Designing an antibody Fv against a Paenibacillus glycosyl hydrolase

An arginine flanked by leucines, on a strand near the target's C-terminus, was the landmark of this site, with a run of glutamates and several prolines nearby. The target was a glycosyl hydrolase family 65 protein from Paenibacillus, possibly just one domain of it. All structures and binding outcomes here came from a model, and none was measured.

Target sequence: MAAVLGFAGVNVDGATVRINPSLPQHWQAVELPIVLRGETFRLRISRDEVTVSAAAANSSPVLFTVQDREEEACPPGGVLRLALTTALI

Starting Fv: VH: EVKLVESGGGLVKPGGSLKLSCAASGFTISIKTMSWVRQTPEKRLEWVVSIFIDGSTSYLDSVKGRFTVSRDNARNILYLQMTSLRSEDTAMYFCARTEDKINGLHNAMDVWGAGTSVTVSS VL: DVLMTQTPLSLPVSLGDQASISCRSSQTFPPRIGRSLLDWFLQKPGQSPKLLIYKASNRFSGVPDRFSGSGSGTDFTLKISRVEAEDLGVYYCFQTMTFPQTFGGGTKLEIK

This is the structural model for those sequences.
Amino acid sequence: MAAVLGFAGVNVDGATVRINPSLPQHWQAVELPIVLRGETFRLRISRDEVTVSAAAANSSPVLFTVQDREEEACPPGGVLRLALTTALI
Amino acid sequence: EVKLVESGGGLVKPGGSLKLSCAASGFTISIKTMSWVRQTPEKRLEWVVSIFIDGSTSYLDSVKGRFTVSRDNARNILYLQMTSLRSEDTAMYFCARTEDKINGLHNAMDVWGAGTSVTVSS
Amino acid sequence: DVLMTQTPLSLPVSLGDQASISCRSSQTFPPRIGRSLLDWFLQKPGQSPKLLIYKASNRFSGVPDRFSGSGSGTDFTLKISRVEAEDLGVYYCFQTMTFPQTFGGGTKLEIK
């Protein structure tokens, strides 16, 4: 259902994948594949982290950002684990 | 204590086979990318193969079809099955762990074994 | 394949000297991702390689602050501000931008 994509908060902005999730209260995690110009990733989004796993067959790195923090490269076969943080007041 | 211990190296003739083992302790190999890296007699380092968390693999082209990486998750052991060995495969073989810390601090081979020696000679 | 070329091959120093080791790649690391895909290793005599610097400039846990890494594009540098005896060995750069992942040829840091 389309609501899963909205809760994941995934937006592709040219060279960068931006992730800003807001999971429903009773969900512990969601996992989804994404494909960007033939580059394949698996996202696991929990309440406290995002895991990005790049397919080994990818040809080049892709940039990811979580909650608009600094961009991190995920190379072929790479894994990023990015913390989700509460916004400061 | 995180530790990797290689074994199974030796002297073989060209065309022969060996199976290397890498016993891991202090962490679970199935949740890390694991690699084999070799060092030639000329001290050149060469990445050979990685096995990723999902079980997929990437091989150096010169060993593809001759080498097979695998793991026994129950025993926490990484293997390298080598067949059709050539003189250019002569090297010290290391296994290595890639660590993926929260916030992507590094995705680098942070733990290496001491290596096991493979000599391919007539 | 990405070739990594290190210079010099051998670097004789006196203890307390500054040392500088160069690593050049055959392909450009894009500005935003270049530093995140370049590591440095030190192999001391009789030992396996040990991670020293990751993402071009970040010191691994336990690595003294006399080590610093820099660079982008095709050119990367490792500097040691004051060489100590435990720094002796062979330094390798390593790229993970694409498969096959590749090491530089090594730079031997030794006492003259």

Numbering is sequential along each chain, not by an antibody scheme. In the starting model, heavy-chain CDR-H3 lay along the target strand from V79 through that arginine, R81, to A83. The light chain covered target P61, L63, P75 and P76 and formed salt bridges with target E71 and E72. Each mutant was built on the running best and compared with it.

1. The first mutant changed heavy-chain N to V at position 107 in CDR-H3, where the asparagine had hydrogen-bonded to the backbone of target V79. It came out behind in the prediction and could not be docked with confidence. Valine has no polar side-chain group, so losing that bond was the likely cost.

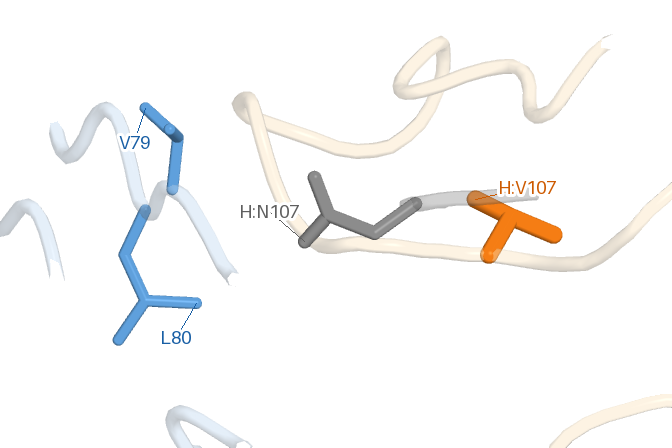
Heavy-chain N to V at position 107 near target V79 and L80, with the old side chain gray, the new one orange and target residues blue. The close-ups each come from a single predicted structure, whose polar contacts are dashed; only those that persist from model to model count as bonds in the text.

2. Three heavy-chain mutations came together: D to M at position 100, K to D at position 101 and N to L at position 107. D100 had rested against target V79, K101 had grazed target R81, and N107 had bonded to the target backbone. The mutant fell far behind in the prediction, with no reliable pose. Leucine could not make the asparagine's bond either, but the blame could not be divided.

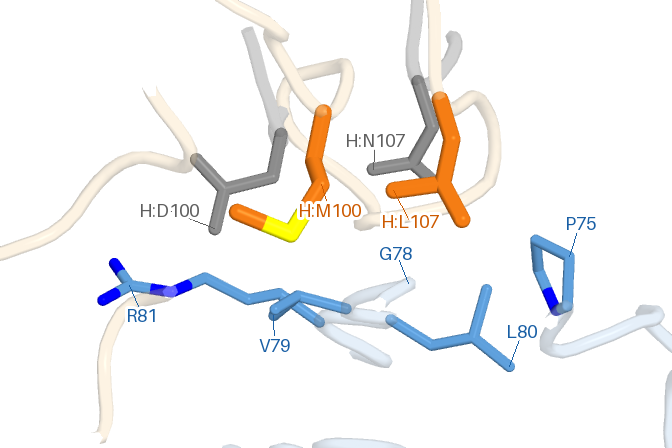
Heavy-chain D to M at position 100 and N to L at position 107, with target P75 and G78 through R81.

3. Heavy-chain D to G at position 100 removed the side chain that lay against target V79. This was predicted to be very harmful, and the model found no convincing placement. Glycine probably gave up the packing and loosened CDR-H3 as well.

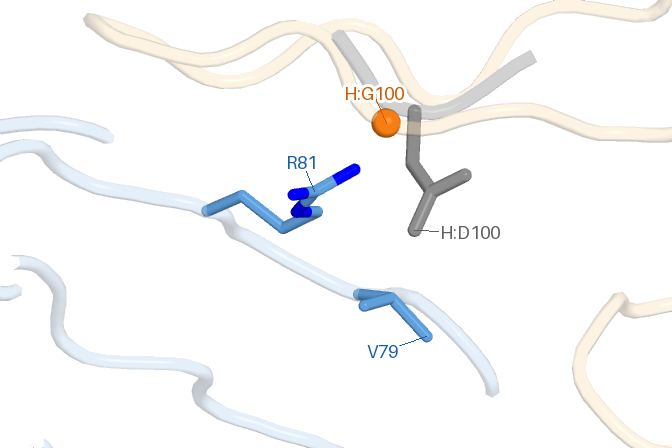
Heavy-chain D to G at position 100, beside target V79 and R81.

4. This mutant combined heavy-chain I to T at position 102 with light-chain M to F at position 97 and F to Y at position 99, both in CDR-L3. The isoleucine had touched target R81 and A83, the methionine target P61, and the phenylalanine target P76. The set was predicted to be harmful and left the docking uncertain. Added polarity or bulk at these nonpolar contacts may have been responsible, but no mutation was isolated.

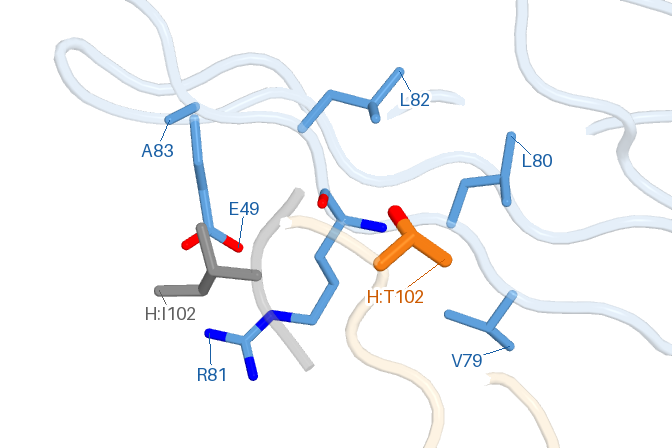
Heavy-chain I to T at position 102, laid onto the earlier design's pose, with target E49 and V79 through A83.

5. Heavy-chain I to Y at position 102 altered the contact with target R81 and A83 on its own. The mutant came out behind in the prediction, again without a dependable pose. The spot may have suited isoleucine's compact, branched shape better than a large ring.

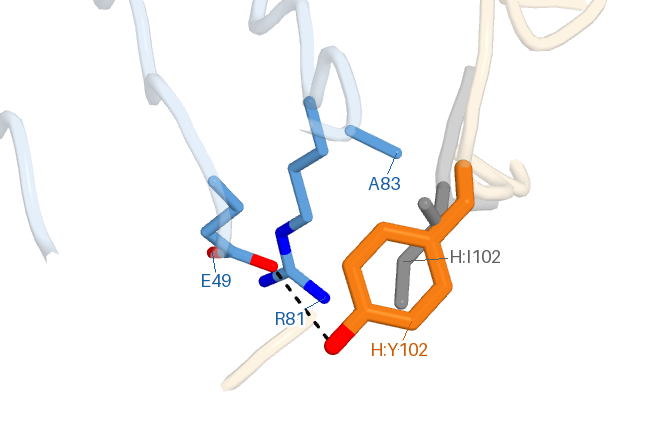
Heavy-chain I to Y at position 102, near target E49, R81 and A83.

6. Heavy-chain H to Y at position 106 replaced a CDR-H3 residue with no lasting hold on the target. It came out ahead in the prediction and became the running best. The tyrosine made no consistent contact either, so the interface did not explain the gain. Support for the loop's shape was one possibility.

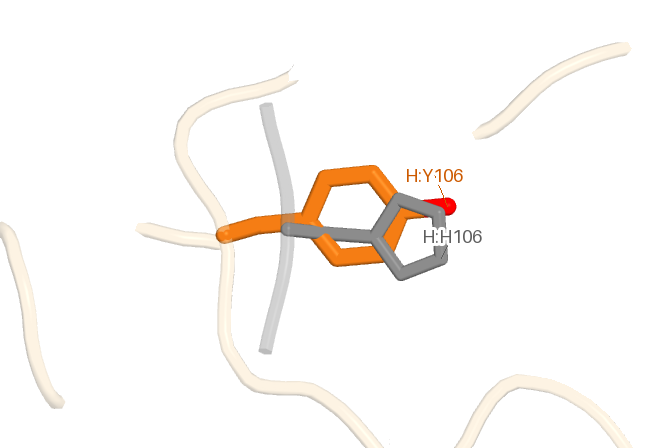
Heavy-chain H to Y at position 106, with no target residue near enough to draw.

7. Heavy-chain F to Y at position 52 and N to G at position 107 were joined by light-chain I to F at position 33. F52, in CDR-H2, had sat on target A56 and G77, and N107 had bonded to target V79. I33, in CDR-L1, had nestled among target P61, L63 and A73. The prediction put this mutant far behind and gave it no trustworthy pose. Glycine again removed the asparagine's bond, and the enlarged side chains may have crowded their patches.

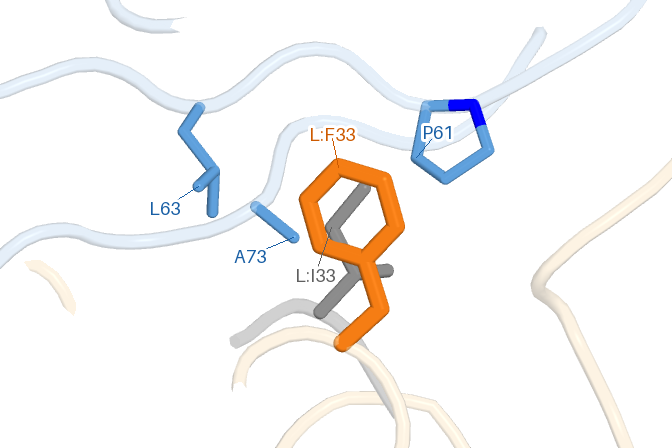
Light-chain I to F at position 33, with target P61, L63 and A73.

8. Heavy-chain D to Y at position 100 put a ring where aspartate had touched target V79. The mutation was predicted to be helpful and was carried forward. Tyrosine lay against both target G78 and V79. A flat ring probably covered this glycine and valine surface better than a short, charged side chain, consistent with the predicted harm from removing the side chain.

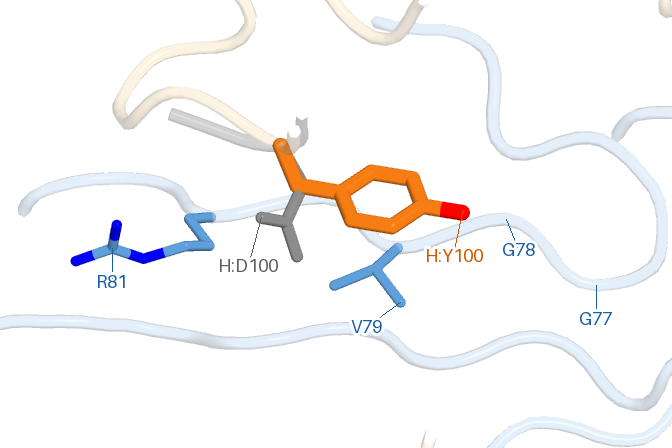
Heavy-chain D to Y at position 100, with target G77, G78, V79 and R81.

9. Light-chain S to K at position 36 changed a CDR-L1 serine that had no regular target contact. The mutant came out ahead in the prediction and took over as the running best. Lysine packed along target L63, E72 and A73, formed a salt bridge with E70 and hydrogen-bonded to the backbone of E71. Its length and positive tip likely let it reach an acidic patch that serine could not.

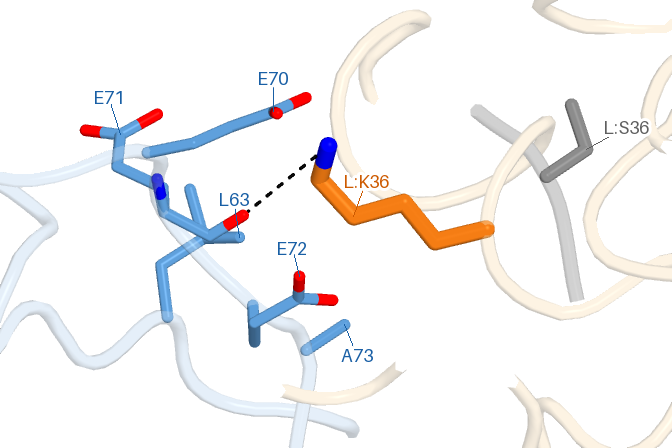
Light-chain S to K at position 36, with target L63 and E70 through A73.

10. Heavy-chain I to L at position 102 and N to F at position 103 came with light-chain K to R at position 55 in CDR-L2. I102 had touched target E49, R81 and A83. N103 had paired backbone to backbone with target R81 and bonded to the backbone of A83, while K55 had formed a salt bridge with target E72. Together they were predicted to be very harmful. Arginine kept the bridge and leucine traded target E49 for L82, but phenylalanine merely leaned on A83, with the hydrogen bonds gone. That loss was the likeliest cause, though it was not tested alone.

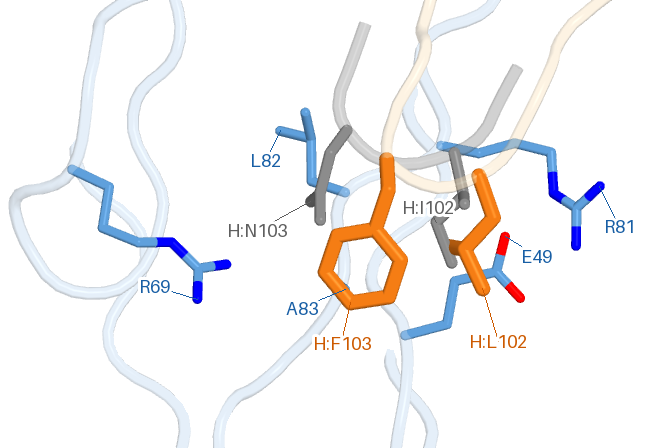
Heavy-chain I to L at position 102 and N to F at position 103, with target E49, R69 and R81 through A83.

11. Light-chain F to L at position 29 shrank a CDR-L1 residue that had only brushed target P61. It was predicted to be harmless but no help, and was not kept. Leucine made no stable contact, suggesting that the ring's light touch had mattered little.

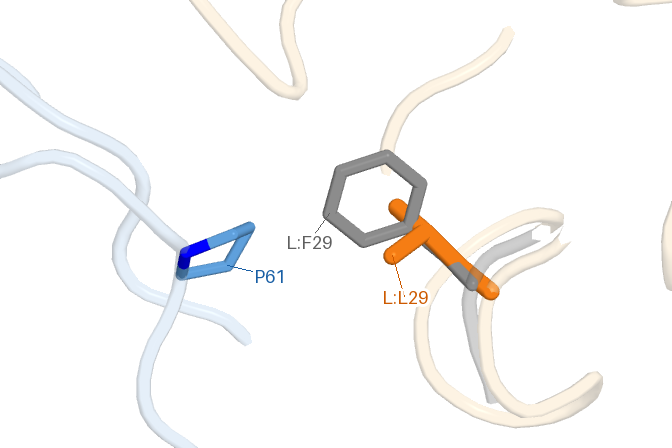
Light-chain F to L at position 29, beside target P61.

12. Heavy-chain L to P at position 105 replaced a CDR-H3 leucine that had no firm contact at this stage. The mutant came out level in the prediction, leaving the running best unchanged. Proline also stayed clear of the target, and small contact gains and losses elsewhere apparently cancelled.

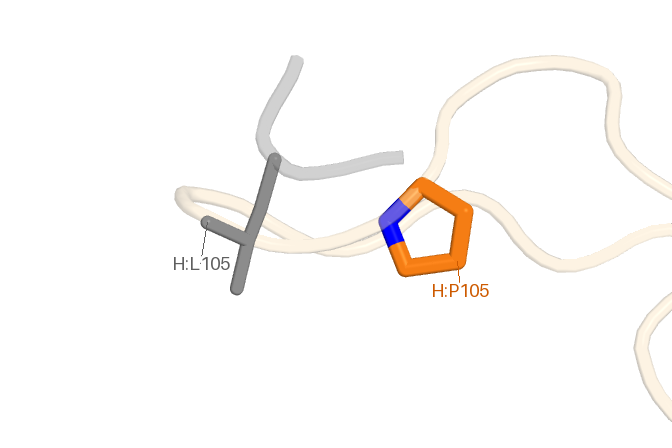
Heavy-chain L to P at position 105, with the old binder laid onto the new pose and no target residue near enough to draw.

13. Heavy-chain I to N at position 29 and M to D at position 34, both in CDR-H1, accompanied light-chain F to L at position 99. Neither heavy-chain residue had held the target, while F99 had rested on target P76. This mutant came out ahead in the prediction, and all three mutations were kept. L99 reached target A56 as well as P76, N29 grazed target R81, and D34 made no lasting contact. Heavy-chain I31 and I53 newly packed on target R81 and V79, respectively, while Y100 left G78. The loops may have settled differently, but no single mutation could be credited.

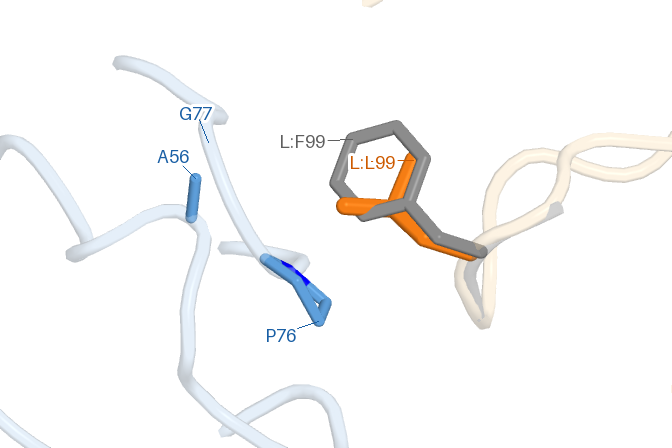
Light-chain F to L at position 99, with target A56, P76 and G77.

14. Three positions reverted: heavy-chain N to I at position 29 and Y to D at position 100, and light-chain K to S at position 36. N29 had skimmed target R81, Y100 had covered target V79 and made a backbone hydrogen bond with R81, and K36 had engaged the target's glutamate run. The mutant landed far behind in the prediction. Isoleucine made no steady contact, aspartate and serine hardly reached the target, and heavy-chain N103 lost its bond to target A83. Giving up the tyrosine and lysine, each predicted to help on its own, probably explained much of the drop.

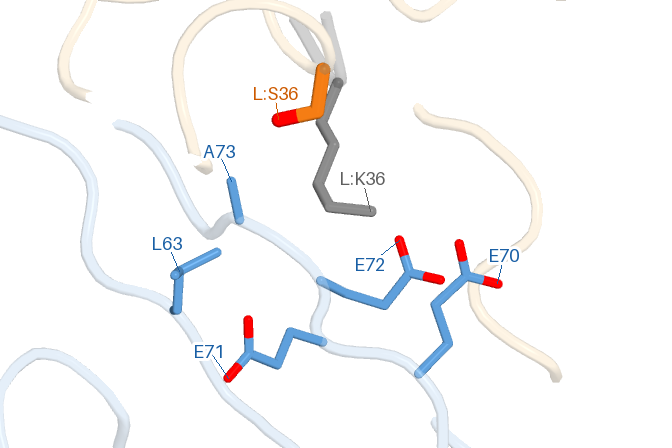
Light-chain K to S at position 36, with target L63 and E70 through A73.

15. Light-chain T to L at position 96 enlarged a CDR-L3 residue just within reach of target P75. The prediction was essentially unchanged, so threonine stayed. Leucine was equally peripheral, and a new hydrogen bond from light-chain R32 to target T16 brought no evident benefit.

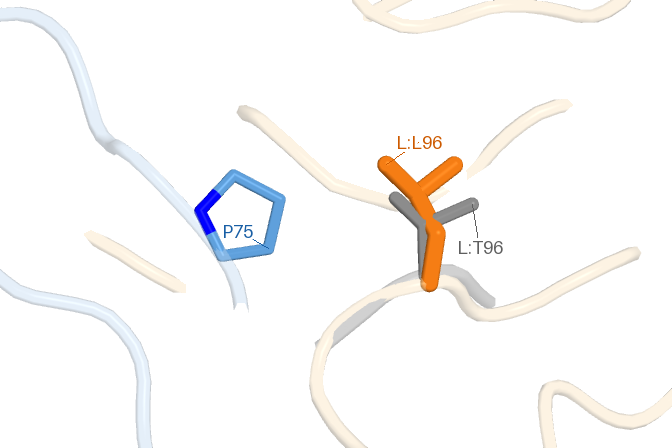
Light-chain T to L at position 96, beside target P75.

16. The heavy chain took Y to M at position 100, K to D at position 101 and N to Q at position 103. Y100 had held target V79 and R81, K101 had brushed R81, and N103 had bonded to the backbone of target R81 and A83. The combination was predicted to be very harmful. D101 gained a salt bridge with target R81, but M100 lost hold of the target. Q103 kept the A83 bond without the R81 backbone pairing, and heavy-chain I102 slipped off target E49 and A83. The new charge pair apparently could not make up for a poorer fit along the strand.

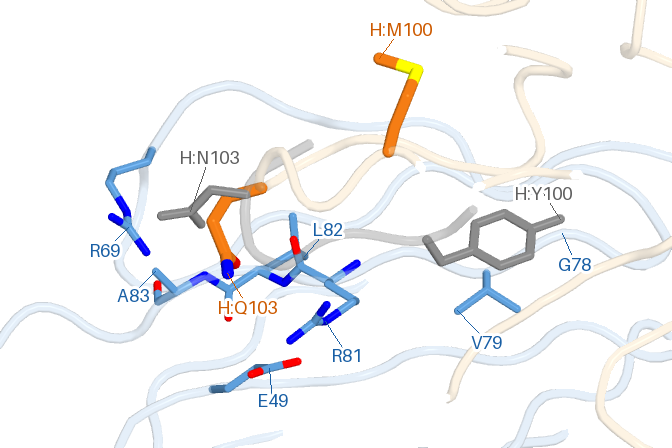
Heavy-chain N to Q at position 103 and Y to M at position 100, with target residues including V79, R81, L82 and A83.

17. Heavy-chain Y to D at position 100 and L to R at position 105 were combined with light-chain K to S at position 36. Y100 and K36 had held target V79 and the glutamate run, respectively, and L105 by now lay on target E72 and L82. The prediction placed this mutant far behind. D100 touched and bonded to target R81 but left V79, and S36 only grazed target A73. R105 kept the packing and formed a salt bridge with target E72, but sat near the like charge of target R69. The reversions shared with mutant 14 were the likelier cause, leaving arginine's own effect unknown.

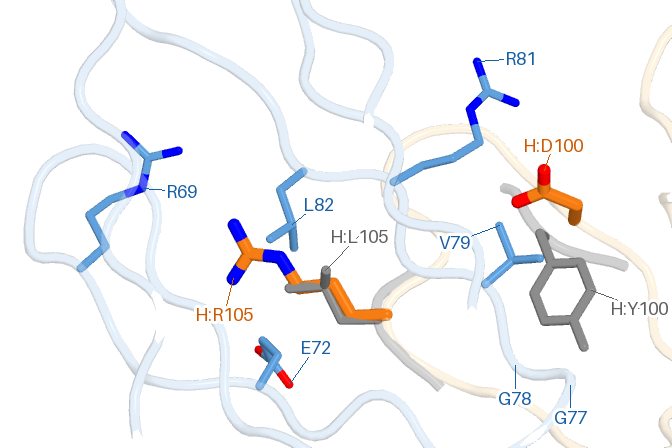
Heavy-chain Y to D at position 100 and L to R at position 105, with target residues including R69, E72, V79, R81 and L82.

18. Heavy-chain L to F at position 105 put a ring in place of the leucine against target E72 and L82. It was predicted to be harmless, with no gain, and was not kept. Phenylalanine touched the same residues, so the extra bulk seemed to add nothing.

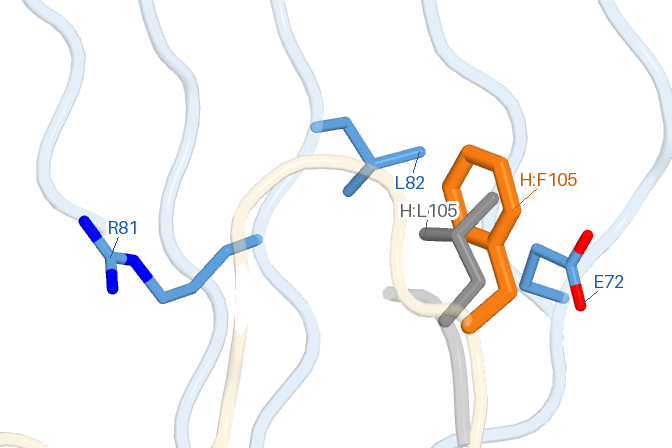
Heavy-chain L to F at position 105, with target E72, R81 and L82.

The best design overall was mutant 13, which came out far ahead of the start in the prediction and had a confidently modelled interface. It carried heavy-chain N29, D34, Y100 and Y106, and light-chain K36 and L99.

Final Fv: VH: EVKLVESGGGLVKPGGSLKLSCAASGFTNSIKTDSWVRQTPEKRLEWVVSIFIDGSTSYLDSVKGRFTVSRDNARNILYLQMTSLRSEDTAMYFCARTEYKINGLYNAMDVWGAGTSVTVSS VL: DVLMTQTPLSLPVSLGDQASISCRSSQTFPPRIGRKLLDWFLQKPGQSPKLLIYKASNRFSGVPDRFSGSGSGTDFTLKISRVEAEDLGVYYCFQTMTLPQTFGGGTKLEIK

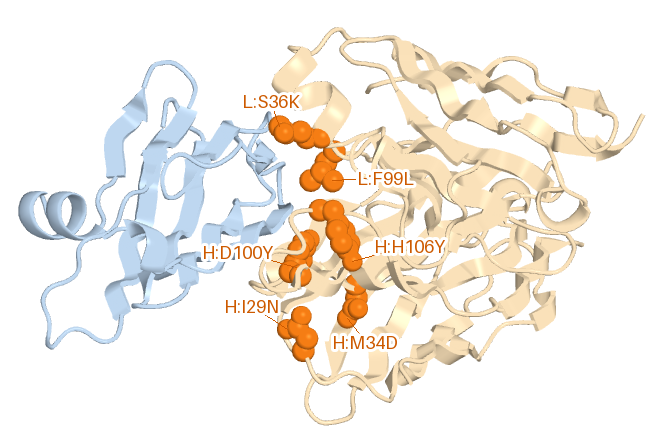
The whole final complex, with the target pale blue, the binder pale orange and side chains that differ from the start shown as orange spheres.

The predictions favored a CDR-H3 fitted closely to the target strand from V79 to A83. That meant an aromatic ring at heavy-chain position 100 over target V79, a compact isoleucine at 102, and asparagines at 103 and 107 bonding to the target backbone. On the light chain, they favored a long, positive side chain at position 36 for target E70, alongside R32 and K55 for target E71 and E72. Nonpolar packing completed the modelled interface, with light-chain I33, L37 and L99 over the target's prolines, heavy-chain F52 on target A56 and G77, and heavy-chain I31 and I53 on the strand. Tyrosine was preferred at heavy-chain 106 for reasons the contacts did not show.

Light-chain positions 29 and 96 and heavy-chain 105 tolerated the single mutations tried. The predictions argued against glycine or aspartate at heavy-chain 100, tyrosine at 102, and loss of the polar side chain at 107. Replacing heavy-chain N103 also looked risky, though it was only tried alongside other mutations. New salt bridges did not rescue mutants that had lost their fit along the strand or their hold on the glutamate run.